# Side-chain swaps in a minibinder against a Deinococcus YbaB/EbfC protein

Target, a YbaB/EbfC family DNA-binding protein from Deinococcus: MDFQAQVRAAGFPEDVQVTVRPDGGDQVFRAVGHGTGAELRLTAEAVRMYGEGPATAAALTQLRKAVEAGLPPLGADGVAAHLTFLGD

Starting minibinder, 92 residues: SKEERIRRIARRYNFVFDVIADIMSSPRVKYEEIKDEIKYFFSSLKDDPDFAEEIADIAIEELKKLGGKFTAKDRSDFLENMKKKFEEKLKQ

This is the structural model for those sequences.
Amino acid sequence: MDFQAQVRAAGFPEDVQVTVRPDGGDQVFRAVGHGTGAELRLTAEAVRMYGEGPATAAALTQLRKAVEAGLPPLGADGVAAHLTFLGD
Amino acid sequence: SKEERIRRIARRYNFVFDVIADIMSSPRVKYEEIKDEIKYFFSSLKDDPDFAEEIADIAIEELKKLGGKFTAKDRSDFLENMKKKFEEKLKQ
């Protein structure tokens, strides 16, 4: 499944850029727009528990909701908030 | 144990239903734009691929009935209907 298709399906505003990077066995999603931003870590454990598709969608949806709720101004690393989605 | 396996499987499917409902909560999302993504979700549930496909077909049919944009009632109805139908299929 194409990542940008998954981003579109999560319903992000058009002016928010969403990217992903690996970090060890985890994936870190980053949403940036309007001088604000957030990162959200999707753990390998969550992927194992729920499946890659559903886990990715849950993480992106959580990140989208954080964007919609409003984010603090970007810090020096370009990210104002750091979130984690665990596979509890 | 068998009971633990069944509970784990049910948790996975209910998680997918909750995720779909969360997607439905966005004002920028329409069925035609997400139907392939929804099918993809169920393809990740490999414990019983035929069962996963059956549940996926049910989810797609439920979403088709709701039309292009989703209301809060549509989201609630989707969750209620899917959990009921999923439980019915588990008894088989």
């Amino acid at each position: 499944m194409d990542f940008q298709a998954q981003v579109r399906a999560a319903g992000f505003p058009e002016d928010v850029q969403v990217t992903v990077r690996p970090d060890g066995g985890d994936q870190v999603f980053r949403a940036v727009g309007h001088g604000t931003g957030a990162e959200l870590r999707l753990t390998a454990e969550a992927v194992r528990m729920y499946g890659e598709g559903p886990a990715t969608a849950a993480a992106l949806t959580q990140l989208r909701k954080a964007v919609e709720a409003g984010l603090p101004p970007l810090g020096a690393d370009g990210v104002a908030a750091h979130l984690t989605f665990l596979g509890d | 144990s068998k009971e633990e396996r069944i509970r784990r499987i049910a948790r996975r499917y209910n998680f997918v239903f909750d995720v779909i409902a969360d997607i439905m909560s966005s004002p920028r999302v329409k069925y035609e734009e997400i139907k392939d993504e929804i099918k993809y979700f169920f393809s990740s549930l490999k414990d019983d691929p035929d069962f996963a496909e059956e549940i996926a077909d049910i989810a797609i049919e439920e979403l088709k009935k709701l039309g292009g944009k989703f209301t809060a009632k549509d989201r609630s109805d989707f969750l209620e209907n899917m959990k009921k139908k999923f439980e019915e299929k588990l008894k088989q």

The site was largely helical. The binder's first helix laid Phe15, Val16 and Val19 across a mostly nonpolar patch formed by the target's Tyr50, Pro54, Ala57 and Ala58, while its second helix covered target Met1, Gln6, Ala9 and Gly53, along with part of that patch. Binder Asp22 and Arg28 formed salt bridges with target Lys65 and Glu68, respectively.

Every structure and binding outcome described here came from computer models of the complex, and none was measured. Each mutant carried swaps in the binder and was compared with the parent sequence, the best design up to that point.

## 1. Arg11Trp/Phe15Ile

In the Arg11Trp/Phe15Ile mutant, predicted recognition of the target was far poorer. Trp11 lay against target Met49 and Tyr50, which arginine had only grazed. However, Phe15 had reached target Tyr50, Pro54, Ala58 and Phe85, whereas the shorter isoleucine merely brushed Tyr50. The new packing apparently did not compensate, although either swap could have contributed to the loss. The parent sequence was kept.

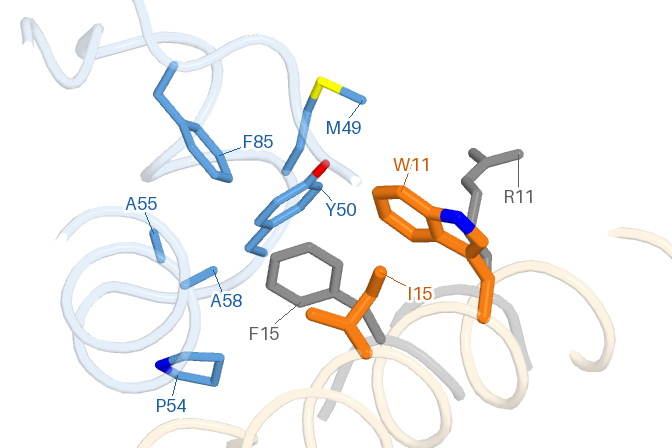
Arg11Trp and Phe15Ile near target Met49, Tyr50, Pro54, Ala58 and Phe85, with old side chains in gray, new ones in orange and target residues in blue. Throughout, dashed lines are the polar contacts of just the one model drawn; the description keeps to bonds found in a majority of the models.

## 2. Phe15Glu/Phe41Ile

What Phe15Glu/Phe41Ile did to predicted binding was to leave it about as it was. Glu15 retained only a light touch on target Tyr50. Ile41 kept the phenylalanine's contacts with target Pro54 and Ala57 but lost Gly53. Putting a charge in place of a ring on a nonpolar patch is usually costly, and the contacts did not explain why it was tolerated here. Neither swap was retained.

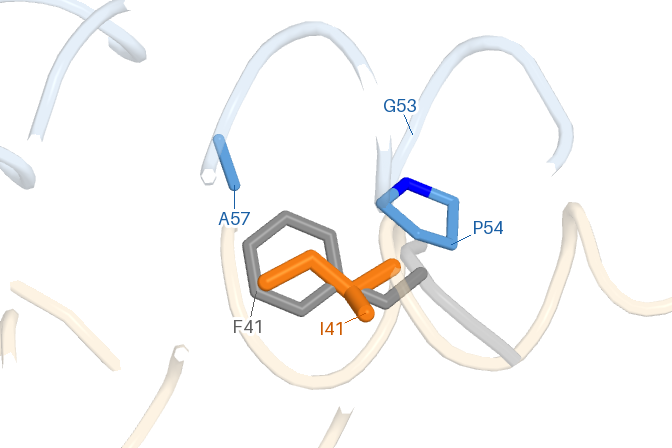
Phe41Ile beside target Gly53, Pro54 and Ala57.

## 3. Ile23Met/Glu33Asp

In this binder, Ile23Met/Glu33Asp boosted predicted binding. Ile23 had made only glancing contact with target Ala9, Thr61 and Arg64, but methionine settled against Ala9. Its long, unbranched side chain may have reached the alanine's methyl group more easily. Asp33 also grazed Ala9, where Glu33 had had no lasting contact, so the credit could not be divided. This mutant became the parent sequence.

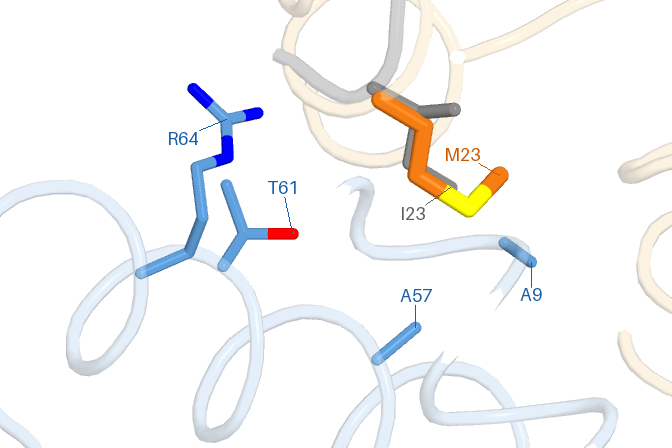
Ile23Met among target Ala9, Ala57, Thr61 and Arg64.

## 4. Arg28Tyr/Glu37Ala

With Arg28Tyr/Glu37Ala adopted, the target was expected to be held about equally tightly. Arg28 had lain along the target's Gly11–Pro13 loop, hydrogen-bonding to the Gly11 backbone and pairing with Glu68. Tyrosine still covered Gly11 and Pro13 but made neither polar interaction. Ala37 gave up nearly all of the glutamate's contact with target Met1, Gln6 and Ala9. New packing by binder Arg12 against target Tyr50, and by binder Asp33 against target Ala9, may have offset these losses. The parent sequence stood.

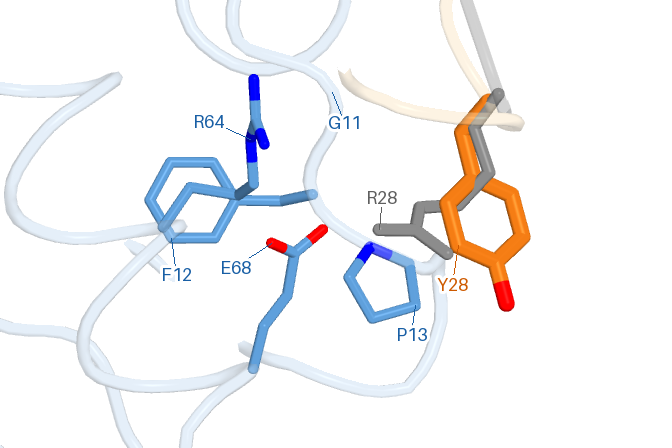
Arg28Tyr with target Gly11, Phe12, Pro13, Arg64 and Glu68.

## 5. Phe15Leu/Lys35Glu

Predicted binding to the target, given Phe15Leu/Lys35Glu, dropped sharply. Leucine preserved contact with target Tyr50, Pro54 and Ala58, losing only Phe85, and neither residue at position 35 engaged the target steadily. Farther away, binder Ser25 and Ser26 lost their hydrogen bonds to target Arg64 and Gly11. The modest local changes did not account for so large a drop, and an indirect effect of the charge reversal remained possible. Both swaps were discarded.

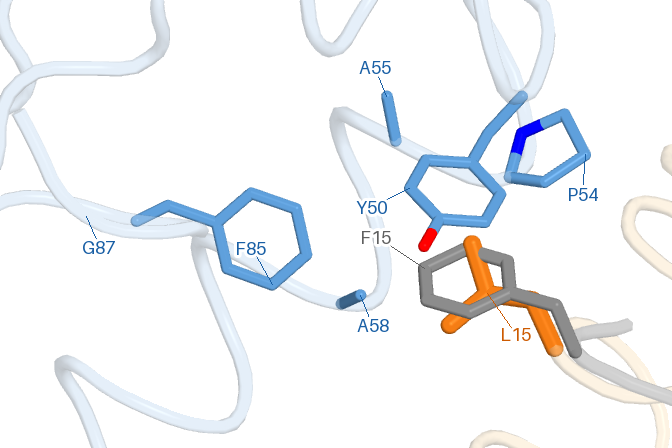
Phe15Leu near target Tyr50, Pro54, Ala58 and Phe85.

## 6. Asp22Lys/Arg28Glu

Where Asp22Lys/Arg28Glu was made, the binder's computed affinity fell steeply. Lys22 kept its backbone hydrogen bond to target Arg64 but lost the packing against Thr61 and the salt bridge to Lys65. Glu28 retained only contact with target Gly11. Each swap put a like charge near a former salt-bridge partner, Lys65 or Glu68, so repulsion plausibly added to the cost of the lost bonds. The parent sequence was unchanged.

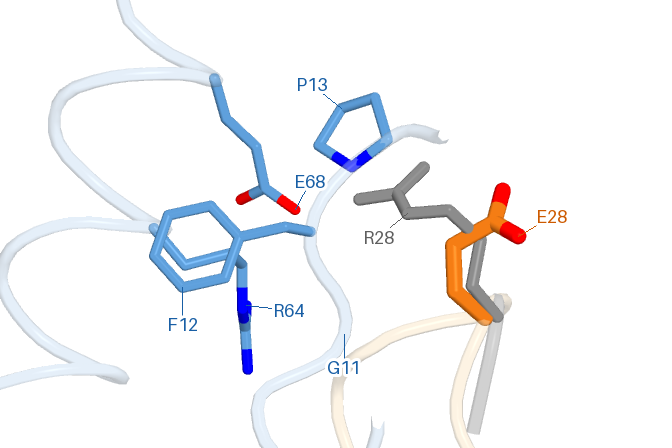
Arg28Glu beside target Gly11, Phe12, Pro13 and Glu68.

## 7. Phe15Ile/Glu37Gln

In the Phe15Ile/Glu37Gln mutant, modelled recognition of the target was poorer. Ile15 reached target Tyr50 and Phe85 but left Pro54 and Ala58, while Gln37 kept target Met1 and Ala9 but lost Gln6. Isoleucine branches close to the backbone, which may have made it a poor shape for this patch, though its effect was not isolated. The mutant was set aside.

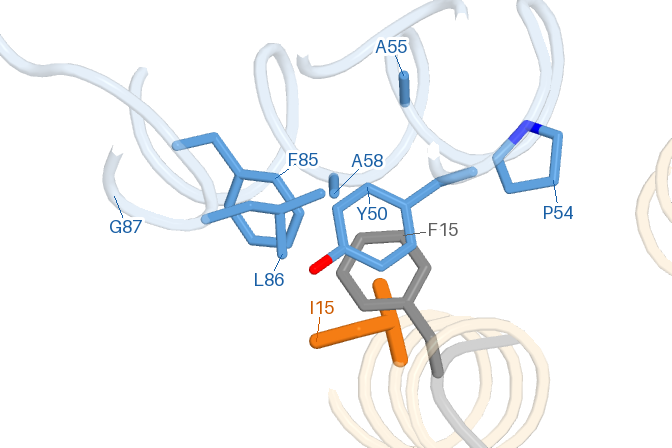
Phe15Ile with target Tyr50, Pro54, Ala58 and Phe85.

## 8. Arg28Met/Val29Asp

The predicted effect of Arg28Met/Val29Asp was to weaken binding greatly. Methionine, lacking arginine's charge and hydrogen-bond donors, made no lasting contact with the target. Neither did Asp29, although valine had skimmed target Arg8 through Gly11. Binder Val19 and Met23 also lost contact with target Ala57 and Ala9, respectively, suggesting that release of the binder's loop had disturbed the neighboring helix. Neither swap was carried forward.

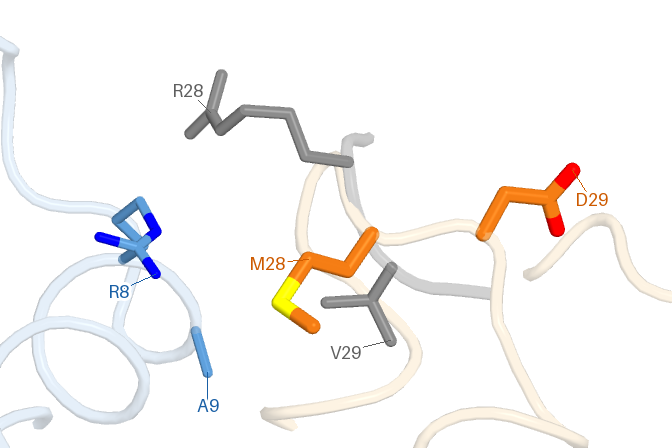
Arg28Met and Val29Asp near target Arg8 and Ala9, with the old binder superimposed on the new pose.

## 9. Val29Gln/Glu37Gln

In this binder, Val29Gln/Glu37Gln hardly altered predicted binding. The amide of Gln29 offered something valine's side chain could not, and the residue gained a hydrogen bond to the backbone of target Ala9. Gln37 stayed against Ala9 but withdrew from target Met1 and Gln6. Gains and losses may have roughly cancelled, and the parent sequence was retained.

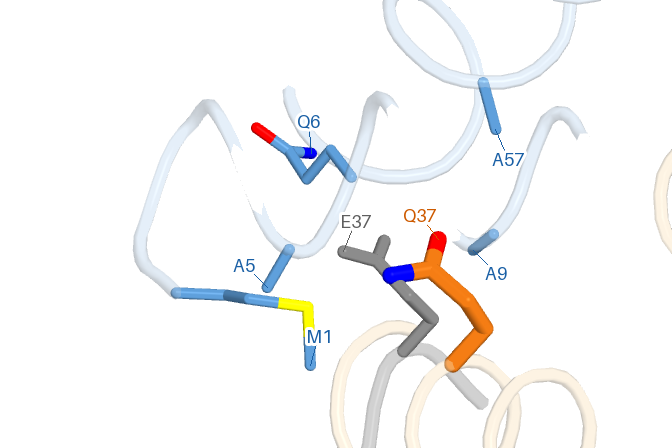
Glu37Gln near target Met1, Gln6 and Ala9.

## 10. Arg28Phe/Ser44Tyr

Had Arg28Phe/Ser44Tyr been adopted, the target would have been held more weakly, according to the prediction. Phe28 covered target Gly11 and Pro13 without the arginine's hydrogen bond or salt bridge. Tyr44 spread across target Gly51 through Pro54, an area serine had scarcely reached, while binder Tyr40 lost target Gly53. The added aromatic surface apparently did not repay the losses. The parent sequence stayed in place.

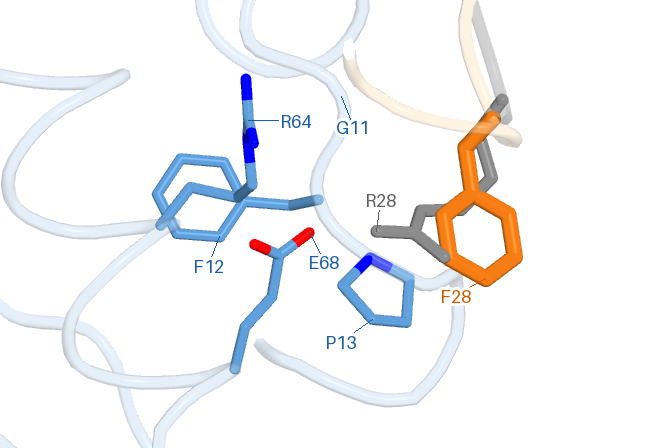
Arg28Phe beside target Gly11, Phe12, Pro13 and Glu68.

## 11. Asp36Asn/Glu37Gln

Computed binding to the target, given Asp36Asn/Glu37Gln, stayed about level. Asn36 brushed target Met1 just as aspartate had, and Gln37 again kept Ala9 while losing Met1 and Gln6. Neither acid had formed a salt bridge with the target, which probably explained why their charges were dispensable. This tolerance also pointed to Phe15Ile as the likelier liability in mutant 7. The swaps were not kept.

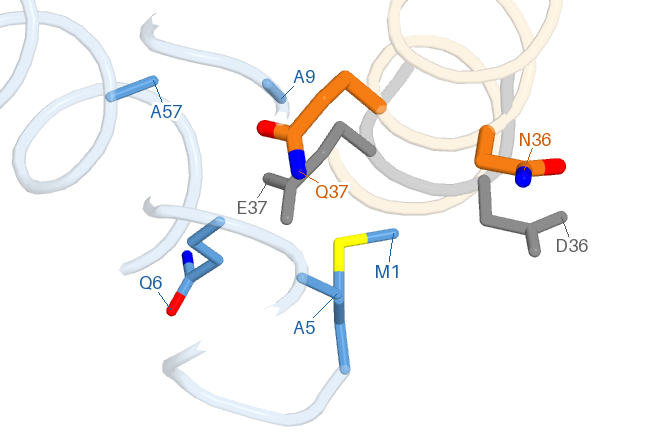
Asp36Asn and Glu37Gln near target Met1, Gln6 and Ala9.

## 12. Val19Thr/Asp22Asn

Where Val19Thr/Asp22Asn was made, predicted affinity was essentially preserved. Threonine, similar in shape to valine, maintained contact with target Ala57 and Ala58. Asn22 lost target Thr61 but kept the backbone bond to Arg64 and replaced the Lys65 salt bridge with a hydrogen bond. A neutral partner for that lysine therefore seemed sufficient. With no clear gain, the parent sequence stood.

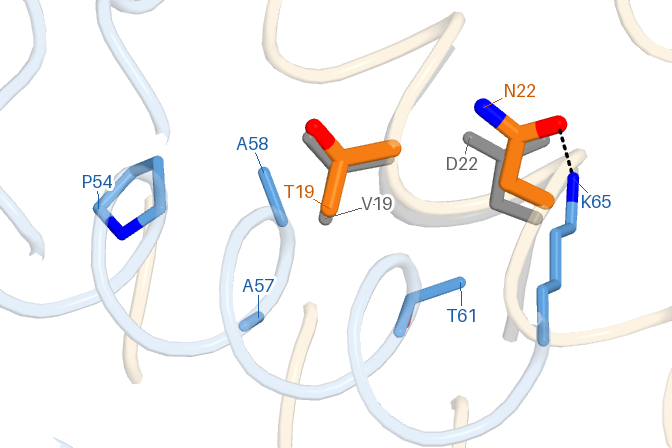
Val19Thr and Asp22Asn facing target Ala57, Ala58, Thr61 and Lys65.

## 13. Arg28Gly/Glu37Tyr

In the Arg28Gly/Glu37Tyr mutant, recognition of the target was predicted to be much poorer. Tyr37 met the same target residues as glutamate, Met1, Gln6 and Ala9, but Gly28 had no stable contact at all. Binder Val19 also came away from target Ala57 and Ala58, and binder Asp22 from target Thr61. Removing the arginine and making the loop more flexible was the likelier cause. The mutant was dropped.

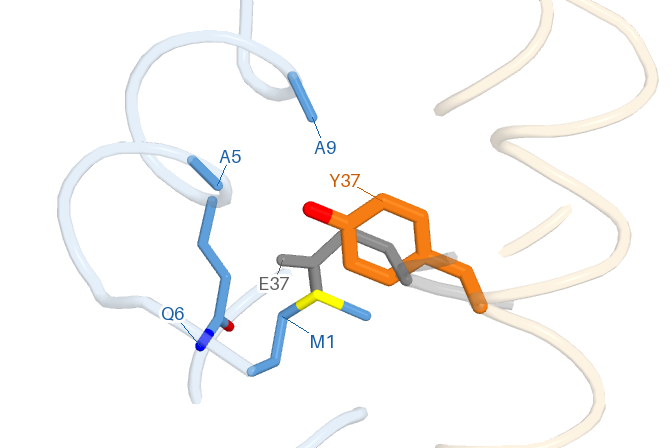
Glu37Tyr against target Met1, Gln6 and Ala9.

## 14. Phe15Val/Met23Tyr

What Phe15Val/Met23Tyr did to modelled binding was to weaken it severely. Val15, short and branched like isoleucine, kept only target Tyr50. Tyr23 extended the methionine's contact with target Ala9 to Ala10, yet nearby binder Ser25 and Ser26 lost hydrogen bonds to the target. Too little bulk at position 15, too much at 23, or both could have been responsible. The parent sequence was kept.

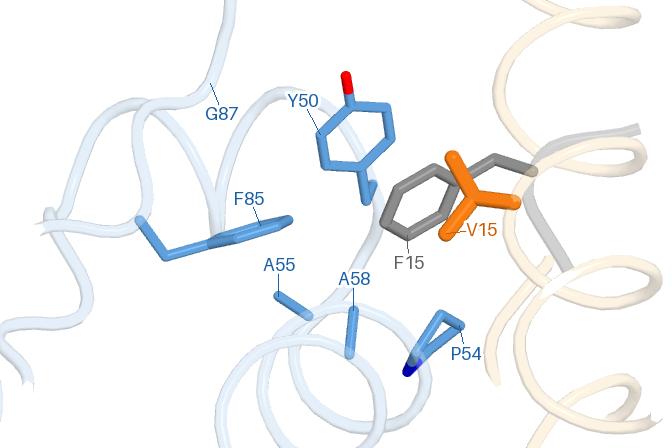
Phe15Val near target Tyr50, Pro54, Ala58 and Phe85.

## 15. Phe15Leu/Phe41Leu

In this binder, Phe15Leu/Phe41Leu raised predicted affinity. Leu15 held target Tyr50, Pro54 and Ala58 without Phe85, and Leu41 kept Ala57 while releasing Gly53 and Pro54. Binder Arg11 now lay against target Met49 and Tyr50 and hydrogen-bonded to the Met49 backbone, although binder Asp22, Ser25 and Ser26 lost hydrogen bonds.

Both phenylalanines had pressed against target Pro54, so shrinking them together may have let the helices reseat. That reading fitted mutant 2, where position 41 was also smaller, and the contrast with mutant 5, where Leu15 accompanied Phe41. Neither swap was tested alone, however. This mutant became the parent sequence.

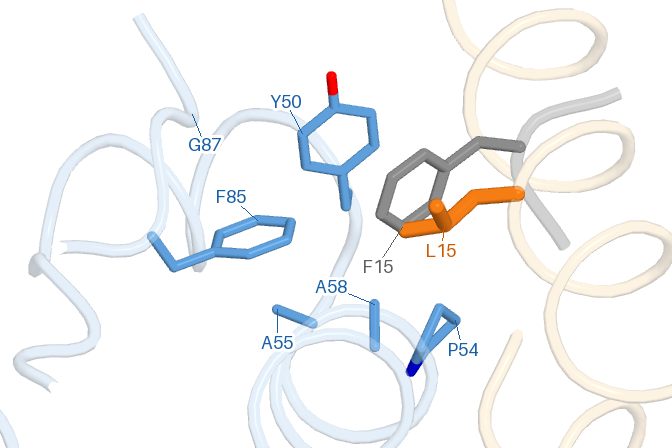
Phe15Leu among target Tyr50, Pro54, Ala58 and Phe85.

## 16. Arg28Tyr/Phe86Leu

With Arg28Tyr/Phe86Leu adopted, the target was expected to be held far more weakly. Tyr28 rested on target Gly11 and Pro13 but again lacked the Gly11 hydrogen bond and Glu68 salt bridge, and binder Arg11 lost its bond to target Met49. Position 86, in the binder's fourth helix, had no stable target contact before or after. Since Tyr28 had been tolerated in mutant 4, either the new parent sequence depended more on arginine or Leu86 unsettled the binder's fold. Neither swap was retained.

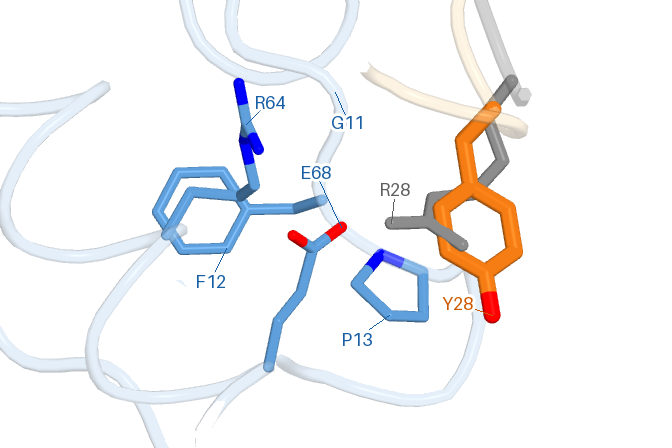
Arg28Tyr beside target Gly11, Pro13 and Glu68.

## The resulting design

The best design was mutant 15, carrying Phe15Leu/Ile23Met/Glu33Asp/Phe41Leu. Its predicted binding was far better than that of the starting binder, and its interface was modelled with confidence.

Final sequence: SKEERIRRIARRYNLVFDVIADMMSSPRVKYEDIKDEIKYLFSSLKDDPDFAEEIADIAIEELKKLGGKFTAKDRSDFLENMKKKFEEKLKQ

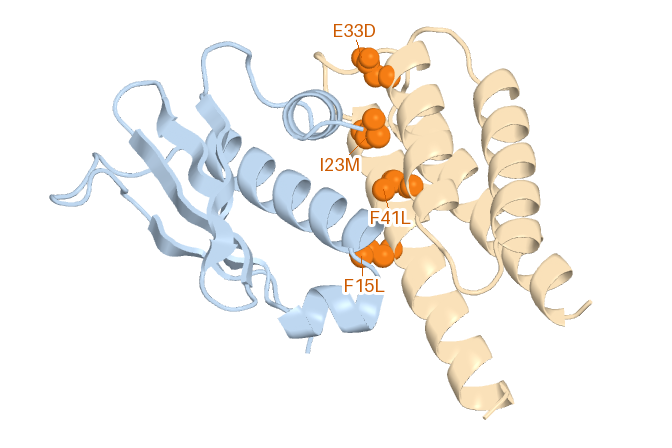
The whole final complex, with the target in pale blue, the binder in pale orange and side chains that differ from the start as orange spheres.

## What this target wants from a binder

The predictions favored aliphatic side chains over the target's Pro54, Ala57 and Ala58 patch, supplied by binder Leu15, Val16, Val19, Leu41 and Leu45. Positions 15 and 41 were best chosen together: paired leucines did well, whereas every replacement of Phe15 that left Phe41 in place accompanied a predicted loss. Methionine at binder position 23, introduced with Asp33, suited target Ala9, and binder Tyr40 covered target Met1 and Gln6.

Around this core, the models favored polar anchors. Binder Arg11 and Arg12 bonded to the target backbone at Arg48 and Met49. Binder position 22 suited aspartate or asparagine facing target Lys65. Position 28 did best as arginine, linking the target's Gly11 backbone and Glu68; all but one of the mutants replacing it fared worse. Binder positions 36 and 37 appeared more permissive.

The changes to avoid, on these predictions, were reversing the charges at 22 and 28, stripping the binder's loop of its target contacts, and placing isoleucine or valine at 15 alongside Phe41. Because every mutant combined swaps, these preferences remained inferences about pairs of changes.